# Designing a minibinder around a tryptophan of a deazaflavin-dependent oxidoreductase

A tryptophan projects from a helix of the target, a nitroreductase family deazaflavin-dependent oxidoreductase, and offers its broad indole ring to a 66-residue minibinder. All structures and outcomes here are computed, and none has been checked by experiment.

Target sequence, possibly one domain of the protein: MKSDTRRSGRWLRWMYRGGRPNRLARAMNRSWTVVHSSGLVPRLVTLEVPGRRTGRIISFPLVMADHRGERYLVAMLGQHTNWVLNLRANGDRAVLRHGRRTSVRLVEVEPAERAPILRRYLALAPGARPHIPVDRHAPLEDFHKIAAQIPVFRLTAP

Starting design: DDDAEEMIMELLLAFGNFEEMRKFLRTVLKKIKKMSNSKDAKKLRKIKKAAEAQLEHLDEIEKAMQ

Structure prediction before any mutation:
């Protein structure tokens, strides 16, 4: 987050300016959810999961990384983000929207297997690049050194 | 409202910044325009409307951040 001070400062100012950030942020999220859920763009998906406190379904716009015929979600913001916490509270089950709704189970990938997935993710998620201390073109060995810090989940059948 | 902020953060991971979001949305609109004979016309109109609304949201954000 703080690895890109200019970017963080701009969106922070946006979030709190004028006392309206949450309403406009919600409108943005609704419109992006349509795009992410459409199946039109392979790397963009929506993950639906019940909120752990309210039980209401919450939609998260995420990047899906494809690698060797499998599909993955990456918790670049860490294991304490709401979509991960809600997922855990729901027995690691969710609904994936990508043209169609598909029930999925998310299986955490062992740290030793994460590096090639993380490198693929950085190619698909340009805004994640400042958050990781490894260049997207670095050898795989460098990704192995930091892989344990970044949770990765494989999309599987429920 | 932690969910809305987190969702915006995830969008920024996907695109990098708001200008890249604009470029992407214009590309989506161009792609939809080329699919004018698609049998999924209703679905494409929904996506087009969402992309257009999102460009307006980004304009509104830029004004608010001035």
């Amino acid at each position: 987050m703080k690895s890109d001070t200019r970017r963080s400062g701009r969106w922070l100012r946006w979030m709190y300016r004028g006392g309206r950030p949450n309403r406009l942020a919600r409108a943005m999220n609704r419109s992006w959810t349509v795009v992410h859920s459409s199946g039109l763009v392979p790397r963009l998906v929506t993950l639906e999961v019940p909120g752990r406190r309210t039980g209401r379904i919450i939609s998260f716009p995420l990047v899906m990384a494809d690698h060797r015929g499998e599909r993955y979600l990456v918790a670049m913001l860490g294991q304490h983000t709401n979509w991960v916490l809600n997922l855990r509270a729901n027995g690691d089950r969710a609904v994936l929207r990508h043209g169609r709704r598909t029930s999925v189970r998310l299986v955490e990938v062992e740290p030793a297997e994460r590096a090639p997935i993380l490198r693929r993710y950085l190619a698909l998620a340009p805004g994640a690049r400042p958050h990781i201390p490894v260049d997207r073109h670095a050898p795989l060995e460098d990704f192995h050194k930091i892989a344990a810090q970044i949770p990765v989940f494989r999309l599987t059948a429920p | 409202d932690d969910d809305a902020e987190e969702m915006i953060m995830e969008l920024l991971l996907a695109f990098g910044n708001f200008e890249e979001m604009r470029k992407f949305l214009r590309t989506v609109l161009k792609k939809i325009k080329k699919m004018s004979n698609s049998k999924d016309a209703k679905k494409l109109r929904k996506i087009k409307k969402a992309a257009e609304a999102q460009l307006e949201h980004l304009d509104e954000i830029e004004k608010a951040m001035q």

This tryptophan, Trp32, meets all three binder helices: Leu11 and Phe15 on the first, Met21, Phe24 and Leu25 on the second, and Gln54 on the third. Each variant makes one change to the binder and is compared with the best design so far, initially the starting design.

## 1. p.Phe15Trp

Binder Phe15, on the first helix, rests against the target's Trp32, His36 and Leu44. Replacing it with tryptophan is predicted to be strongly deleterious, and the starting design stays. The new ring keeps Trp32 and Leu44 but trades His36 for Arg43. An indole is probably too bulky to sit as the phenyl ring did.

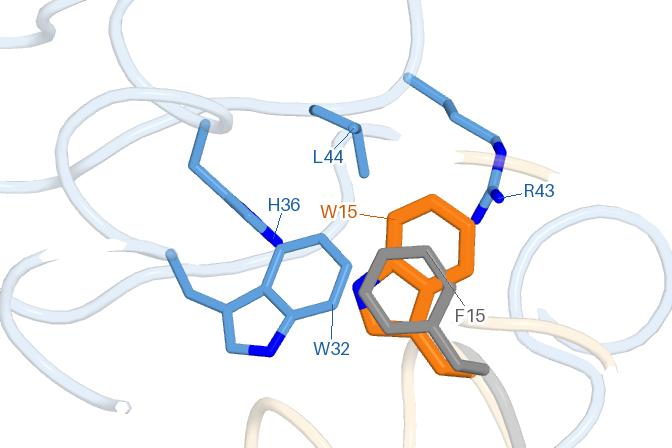
The p.Phe15Trp change beside target Trp32, His36, Arg43 and Leu44, with the old side chain gray, the new one orange and target residues blue. Throughout, dashed lines are the polar contacts of just the one model drawn; a bond that most other predictions lack is treated as absent in the text.

## 2. p.Ala4Pro

Ala4 opens the binder's first helix, and its backbone hydrogen-bonds to target Asn29. Proline here is predicted to be beneficial, making this variant the best design so far. The bond disappears, but the ring packs against target Asn22 and Arg26. Binder Asp1 gains contacts with target Gly51 and Arg52, while Asp3 lets go of Ile58 and Asn82. Proline suits the start of a helix, and its rigidity may settle the N-terminus in a more favorable position.

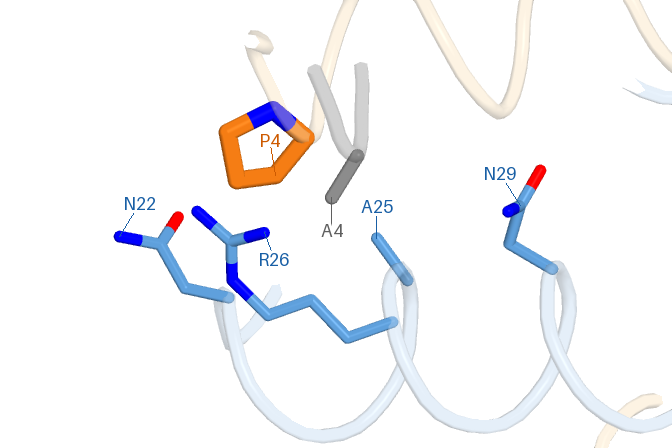
The p.Ala4Pro change with target Asn22, Ala25, Arg26 and Asn29.

## 3. p.Leu13Ile

On the first helix, binder Leu13 lies against target Met76, Leu77 and Ala128 and forms a backbone hydrogen bond with Gly127. Its isomer isoleucine is predicted to be deleterious and is not kept. Those contacts survive and target His131 joins them, so local packing does not explain the result. Branching next to the backbone may strain the helix or shift its seating; binder Glu10 also loses its hydrogen bond to target Trp83.

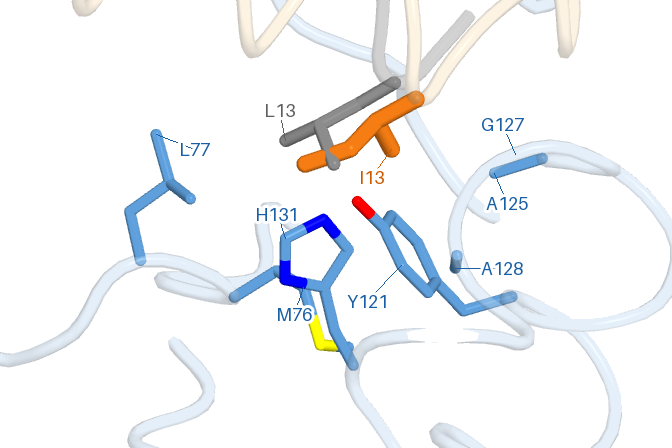
The p.Leu13Ile change with target Met76, Leu77, Gly127, Ala128 and His131.

## 4. p.Lys43Leu

From the third helix, binder Lys43 leans on target Ser38 and hydrogen-bonds to its backbone. The change to leucine is predicted to be deleterious, so lysine remains. Leucine makes no lasting contact with the target. Being shorter and lacking an amino group, it cannot replace the bond, which likely helps tether this part of the helix.

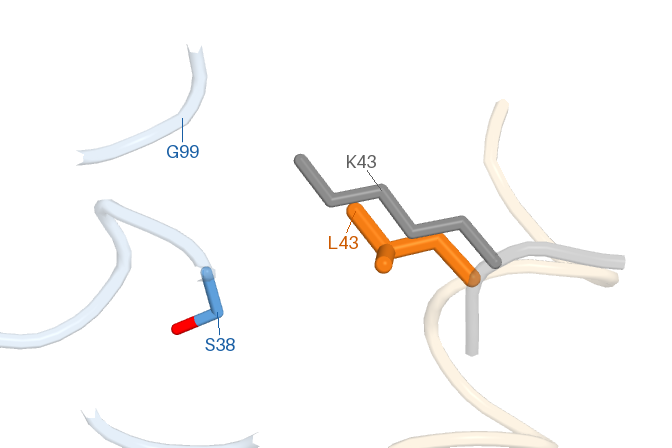
The p.Lys43Leu change near target Ser38 and Gly99.

## 5. p.Phe15His

Binder Phe15, still packed against target Trp32, His36 and Leu44, now becomes histidine. This change is predicted to be beneficial and joins Pro4 in the best design so far. The imidazole keeps the packing on Trp32 and Leu44 and forms a hydrogen bond with His36. Together with the tryptophan variant, this suggests that the site prefers a compact ring, ideally one that can pair with the target's histidine.

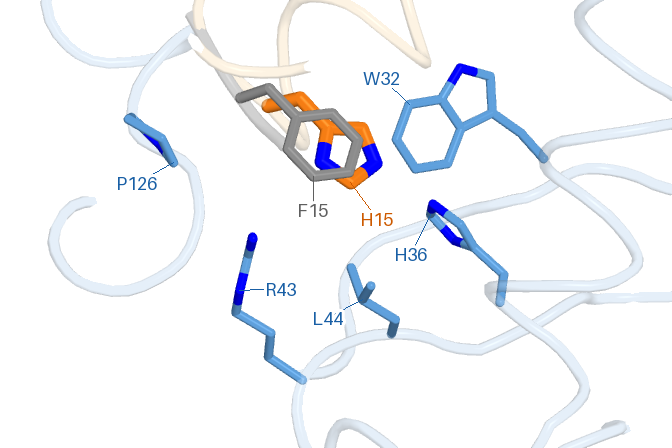
The p.Phe15His change among target Trp32, His36, Arg43, Leu44 and Pro126.

## 6. p.Glu5Ala

Glu5, early in the binder's first helix, touches target Met15. Trimming it to alanine is predicted to be neutral, and the best design so far stands. Alanine contacts target Tyr16 instead. The glutamate had no salt bridge or hydrogen bond to the target, which may be why its charge is dispensable.

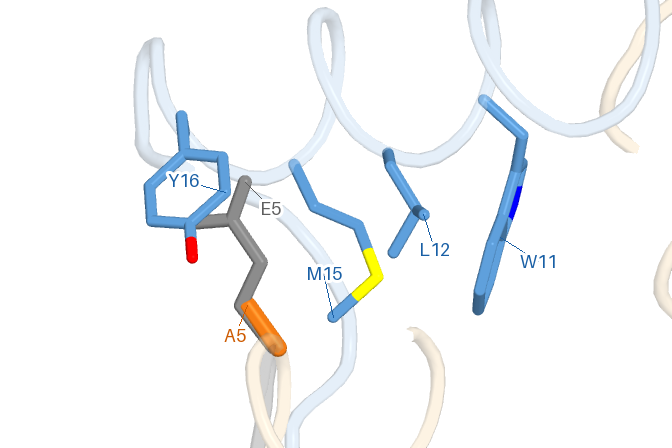
The p.Glu5Ala change with target Trp11, Leu12, Met15 and Tyr16.

## 7. p.Glu60Phe

Late in the third helix, binder Glu60 rests on target Leu24. Phenylalanine in its place is predicted to be neutral and is not adopted. The ring leaves Leu24 and only grazes target Trp14. Extra hydrophobic surface presumably brings little when it finds nowhere to be buried.

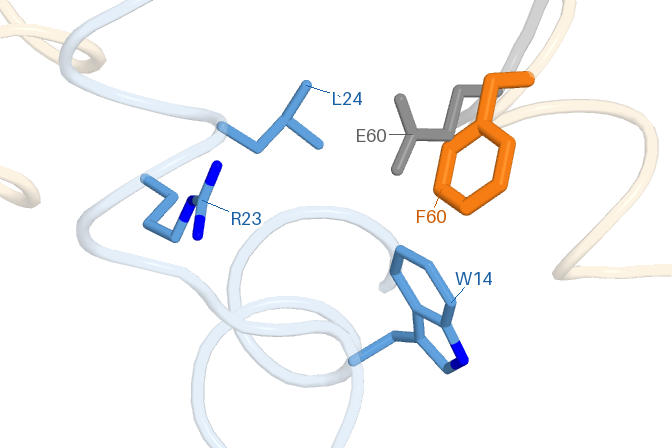
The p.Glu60Phe change near target Trp14, Arg23 and Leu24.

## 8. p.Met9Ala

Binder Met9 reaches from the first helix to target Leu77. Shortening it to alanine is predicted to be neutral, and methionine stays. Alanine merely brushes target Tyr16 and Leu77. Since binder Glu10 and Leu13 also cover Leu77, the methionine's contribution may be largely redundant.

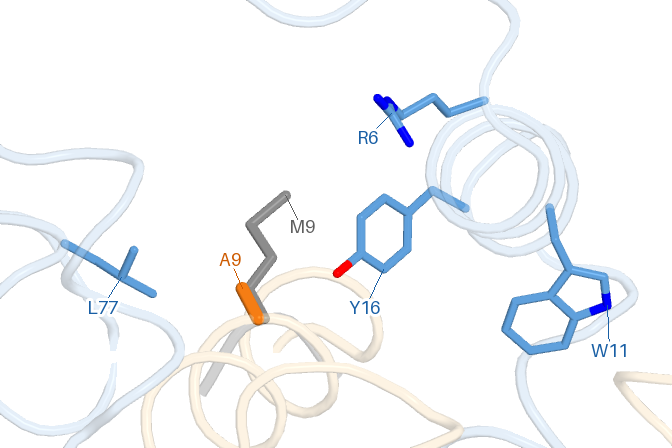
The p.Met9Ala change with target Arg6, Trp11, Tyr16 and Leu77.

## 9. p.Gln54Ser

In the middle of the third helix, binder Gln54 lies across target Met28, Ser31 and Trp32. With serine, the effect is predicted to be neutral, leaving the best design so far unchanged. Serine gives up Met28 and Ser31 but stays against Trp32 and hydrogen-bonds to it, while binder Leu58 picks up Met28. The position seems not to need a long side chain.

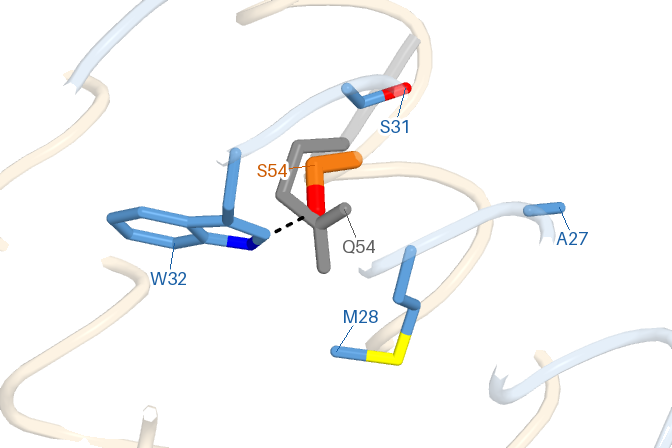
The p.Gln54Ser change with target Ala27, Met28, Ser31 and Trp32.

## 10. p.Glu10Gln

Glu10, on the binder's first helix, contacts target Leu62 and Leu77 and accepts a hydrogen bond from Trp83. Converting the acid to an amide is predicted to be neutral, and glutamate is retained. Glutamine keeps Leu77, loses Leu62 and bonds to target Thr81 instead of Trp83. One polar partner apparently substitutes for another, with no need for a negative charge.

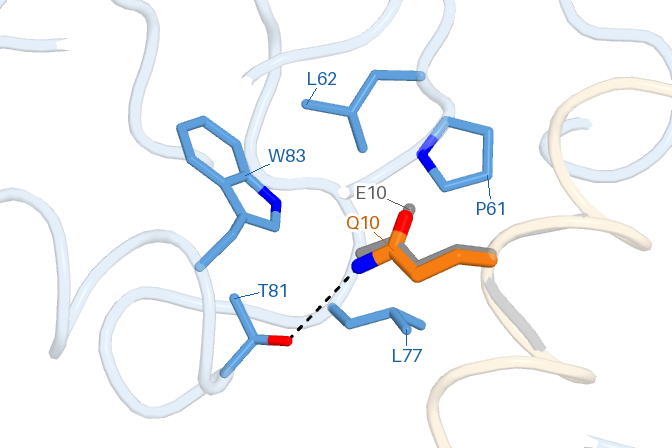
The p.Glu10Gln change with target Pro61, Leu62, Leu77, Thr81 and Trp83.

## 11. p.Ala53Pro

Binder Ala53, within the third helix, makes only glancing contact with target Ser31. Proline here is predicted to be strongly deleterious and is discarded. It has no stable target contact, and losses appear elsewhere: binder His57 leaves target Ala27, and binder Lys31 loses its hydrogen bond to the backbone of target Leu40. Proline lacks the amide hydrogen needed in mid-helix, so unlike Pro4 it probably distorts the binder's scaffold.

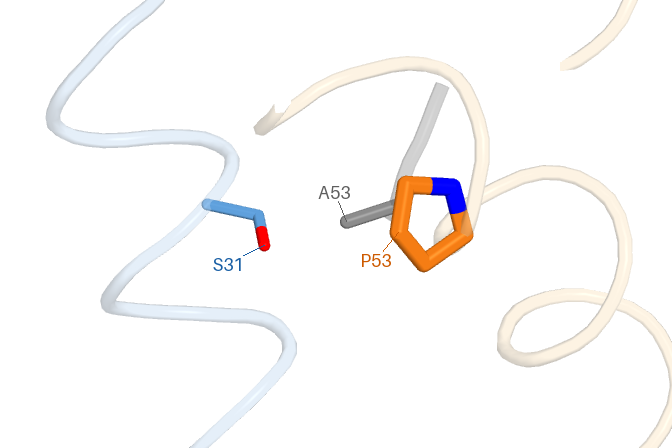
The p.Ala53Pro change beside target Ser31.

## 12. p.Ile61Tyr

Toward the end of the third helix, binder Ile61 sits on a hydrophobic patch of target Trp14, Leu24 and Met28. A tyrosine is predicted to be deleterious, so isoleucine stays. Tyrosine keeps the whole patch and adds target Pro21, while binder Gln54 gains hydrogen bonds to target Met28 and Trp32. These contacts do not account for the outcome, though the larger, partly polar ring may fit the patch less comfortably.

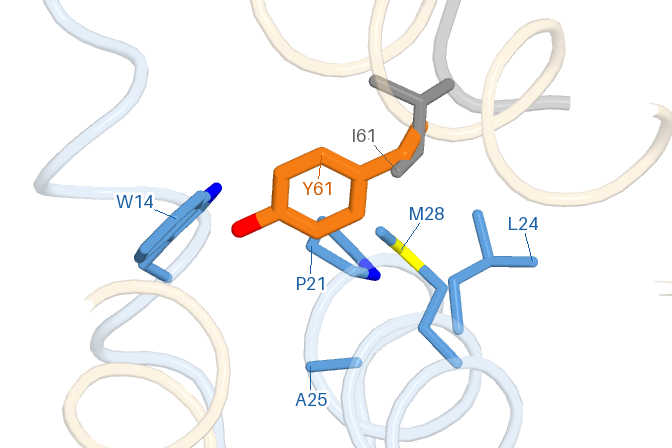
The p.Ile61Tyr change with target Trp14, Pro21, Leu24, Ala25 and Met28.

## 13. p.Gln54Ala

Binder Gln54, which spans target Met28, Ser31 and Trp32, is this time cut back to alanine. The change is predicted to be neutral and is not carried forward. Alanine touches only Trp32. As glutamine, serine and alanine fare alike, neither length nor hydrogen bonding appears essential here, and what all three share is contact with the indole.

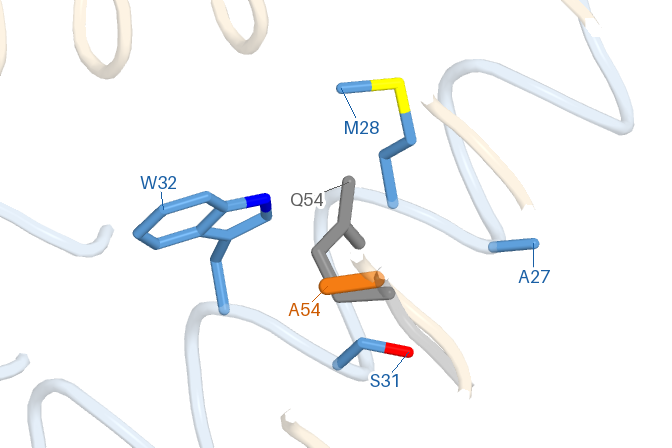
The p.Gln54Ala change with target Ala27, Met28, Ser31 and Trp32.

## 14. p.Phe24Tyr

From the second helix, binder Phe24 nestles among target Trp32, Val41 and Leu44. Adding a hydroxyl to make tyrosine is predicted to be strongly deleterious, and phenylalanine is kept. The ring abandons all those partners to lie against target Arg43 and hydrogen-bond with it. Binder Lys43 also swaps its backbone partner from target Ser38 to Gly99. The nonpolar pocket probably cannot accommodate the hydroxyl, and the new bond is poor compensation for the lost packing.

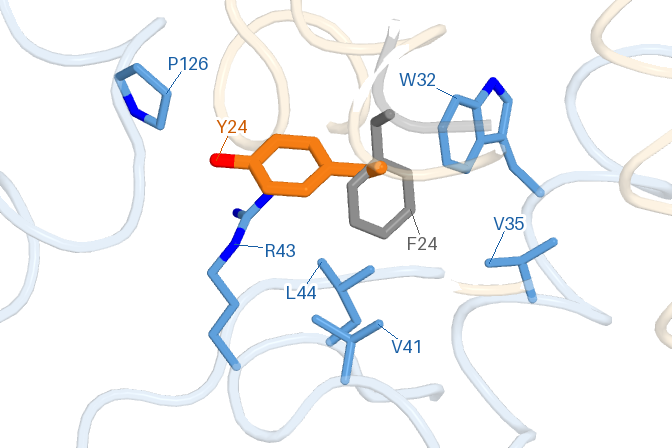
The p.Phe24Tyr change with target Trp32, Val35, Val41, Arg43 and Leu44.

## 15. p.Leu13Phe

Binder Leu13, against target Met76, Leu77 and Ala128 and bonded through its backbone to Gly127, becomes phenylalanine. This is predicted to be neutral, and leucine remains in the best design so far. The ring preserves these interactions and extends to target His131. Isoleucine also reached His131 yet fared worse, which suggests that branching near the backbone matters more here than size.

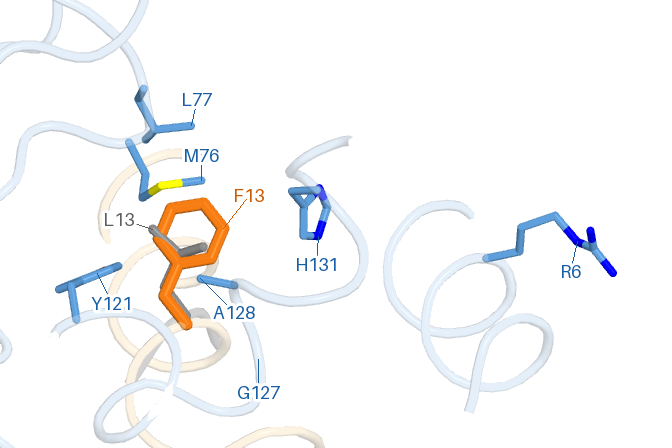
The p.Leu13Phe change with target Met76, Leu77, Gly127, Ala128 and His131.

## 16. p.Glu60Arg

Binder Glu60, resting on target Leu24, is replaced by arginine. The charge reversal is predicted to be neutral and is not taken up. Arginine scarcely reaches Leu24. With acidic, basic and aromatic residues performing alike, this position probably lies at the margin of the interface.

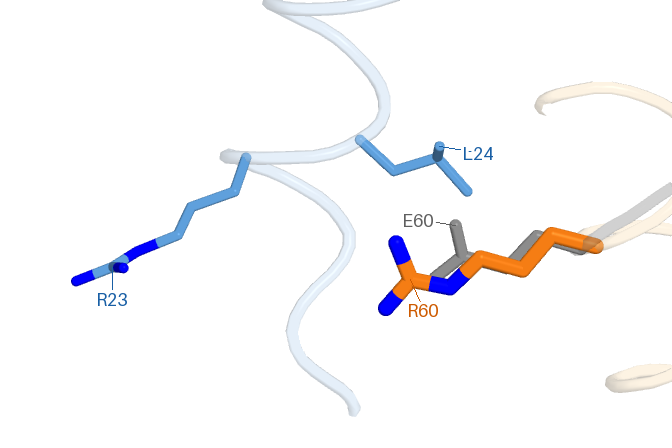
The p.Glu60Arg change near target Arg23 and Leu24.

## What the target asks of a binder

The best design overall is variant 5, which carries p.Ala4Pro and p.Phe15His. It has a confidently modelled interface and is predicted to improve on the starting design.

Final design: DDDPEEMIMELLLAHGNFEEMRKFLRTVLKKIKKMSNSKDAKKLRKIKKAAEAQLEHLDEIEKAMQ

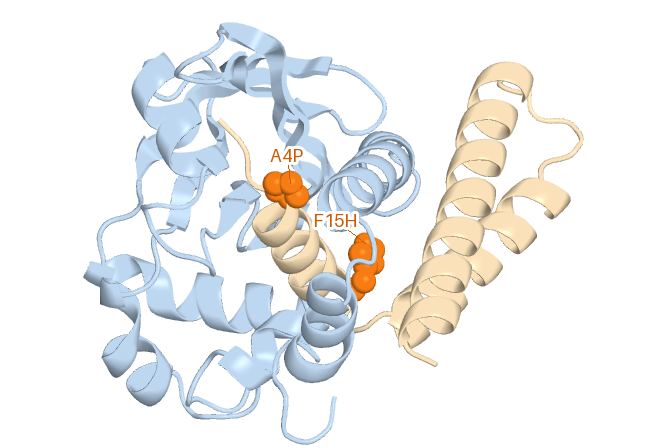
The final complex, with the target pale blue, the binder pale orange and the side chains that differ from the start shown as orange spheres.

The predictions favor close, mostly nonpolar packing around target Trp32. Binder position 24 does best with phenylalanine, which also covers target Val41 and Leu44, and position 15 with a compact histidine that hydrogen-bonds to target His36. Binder Leu11, Met21 and Leu25 add to this cluster, although they were not varied.

Farther out, the models favor proline at binder position 4, leucine or phenylalanine at 13 against target Met76 and Leu77, lysine at 43 to reach the backbone of target Ser38, and isoleucine at 61 on the patch of target Trp14, Leu24 and Met28. Binder positions 5, 9, 10, 54 and 60 tolerate the replacements tried.

The predictions argue against tryptophan at binder position 15, tyrosine at 24 or 61, isoleucine at 13, leucine at 43 and a mid-helix proline at 53. In these models, a new hydrogen bond pays off at position 15, where the packing on Trp32 survives, and fails to at position 24, where that packing is lost.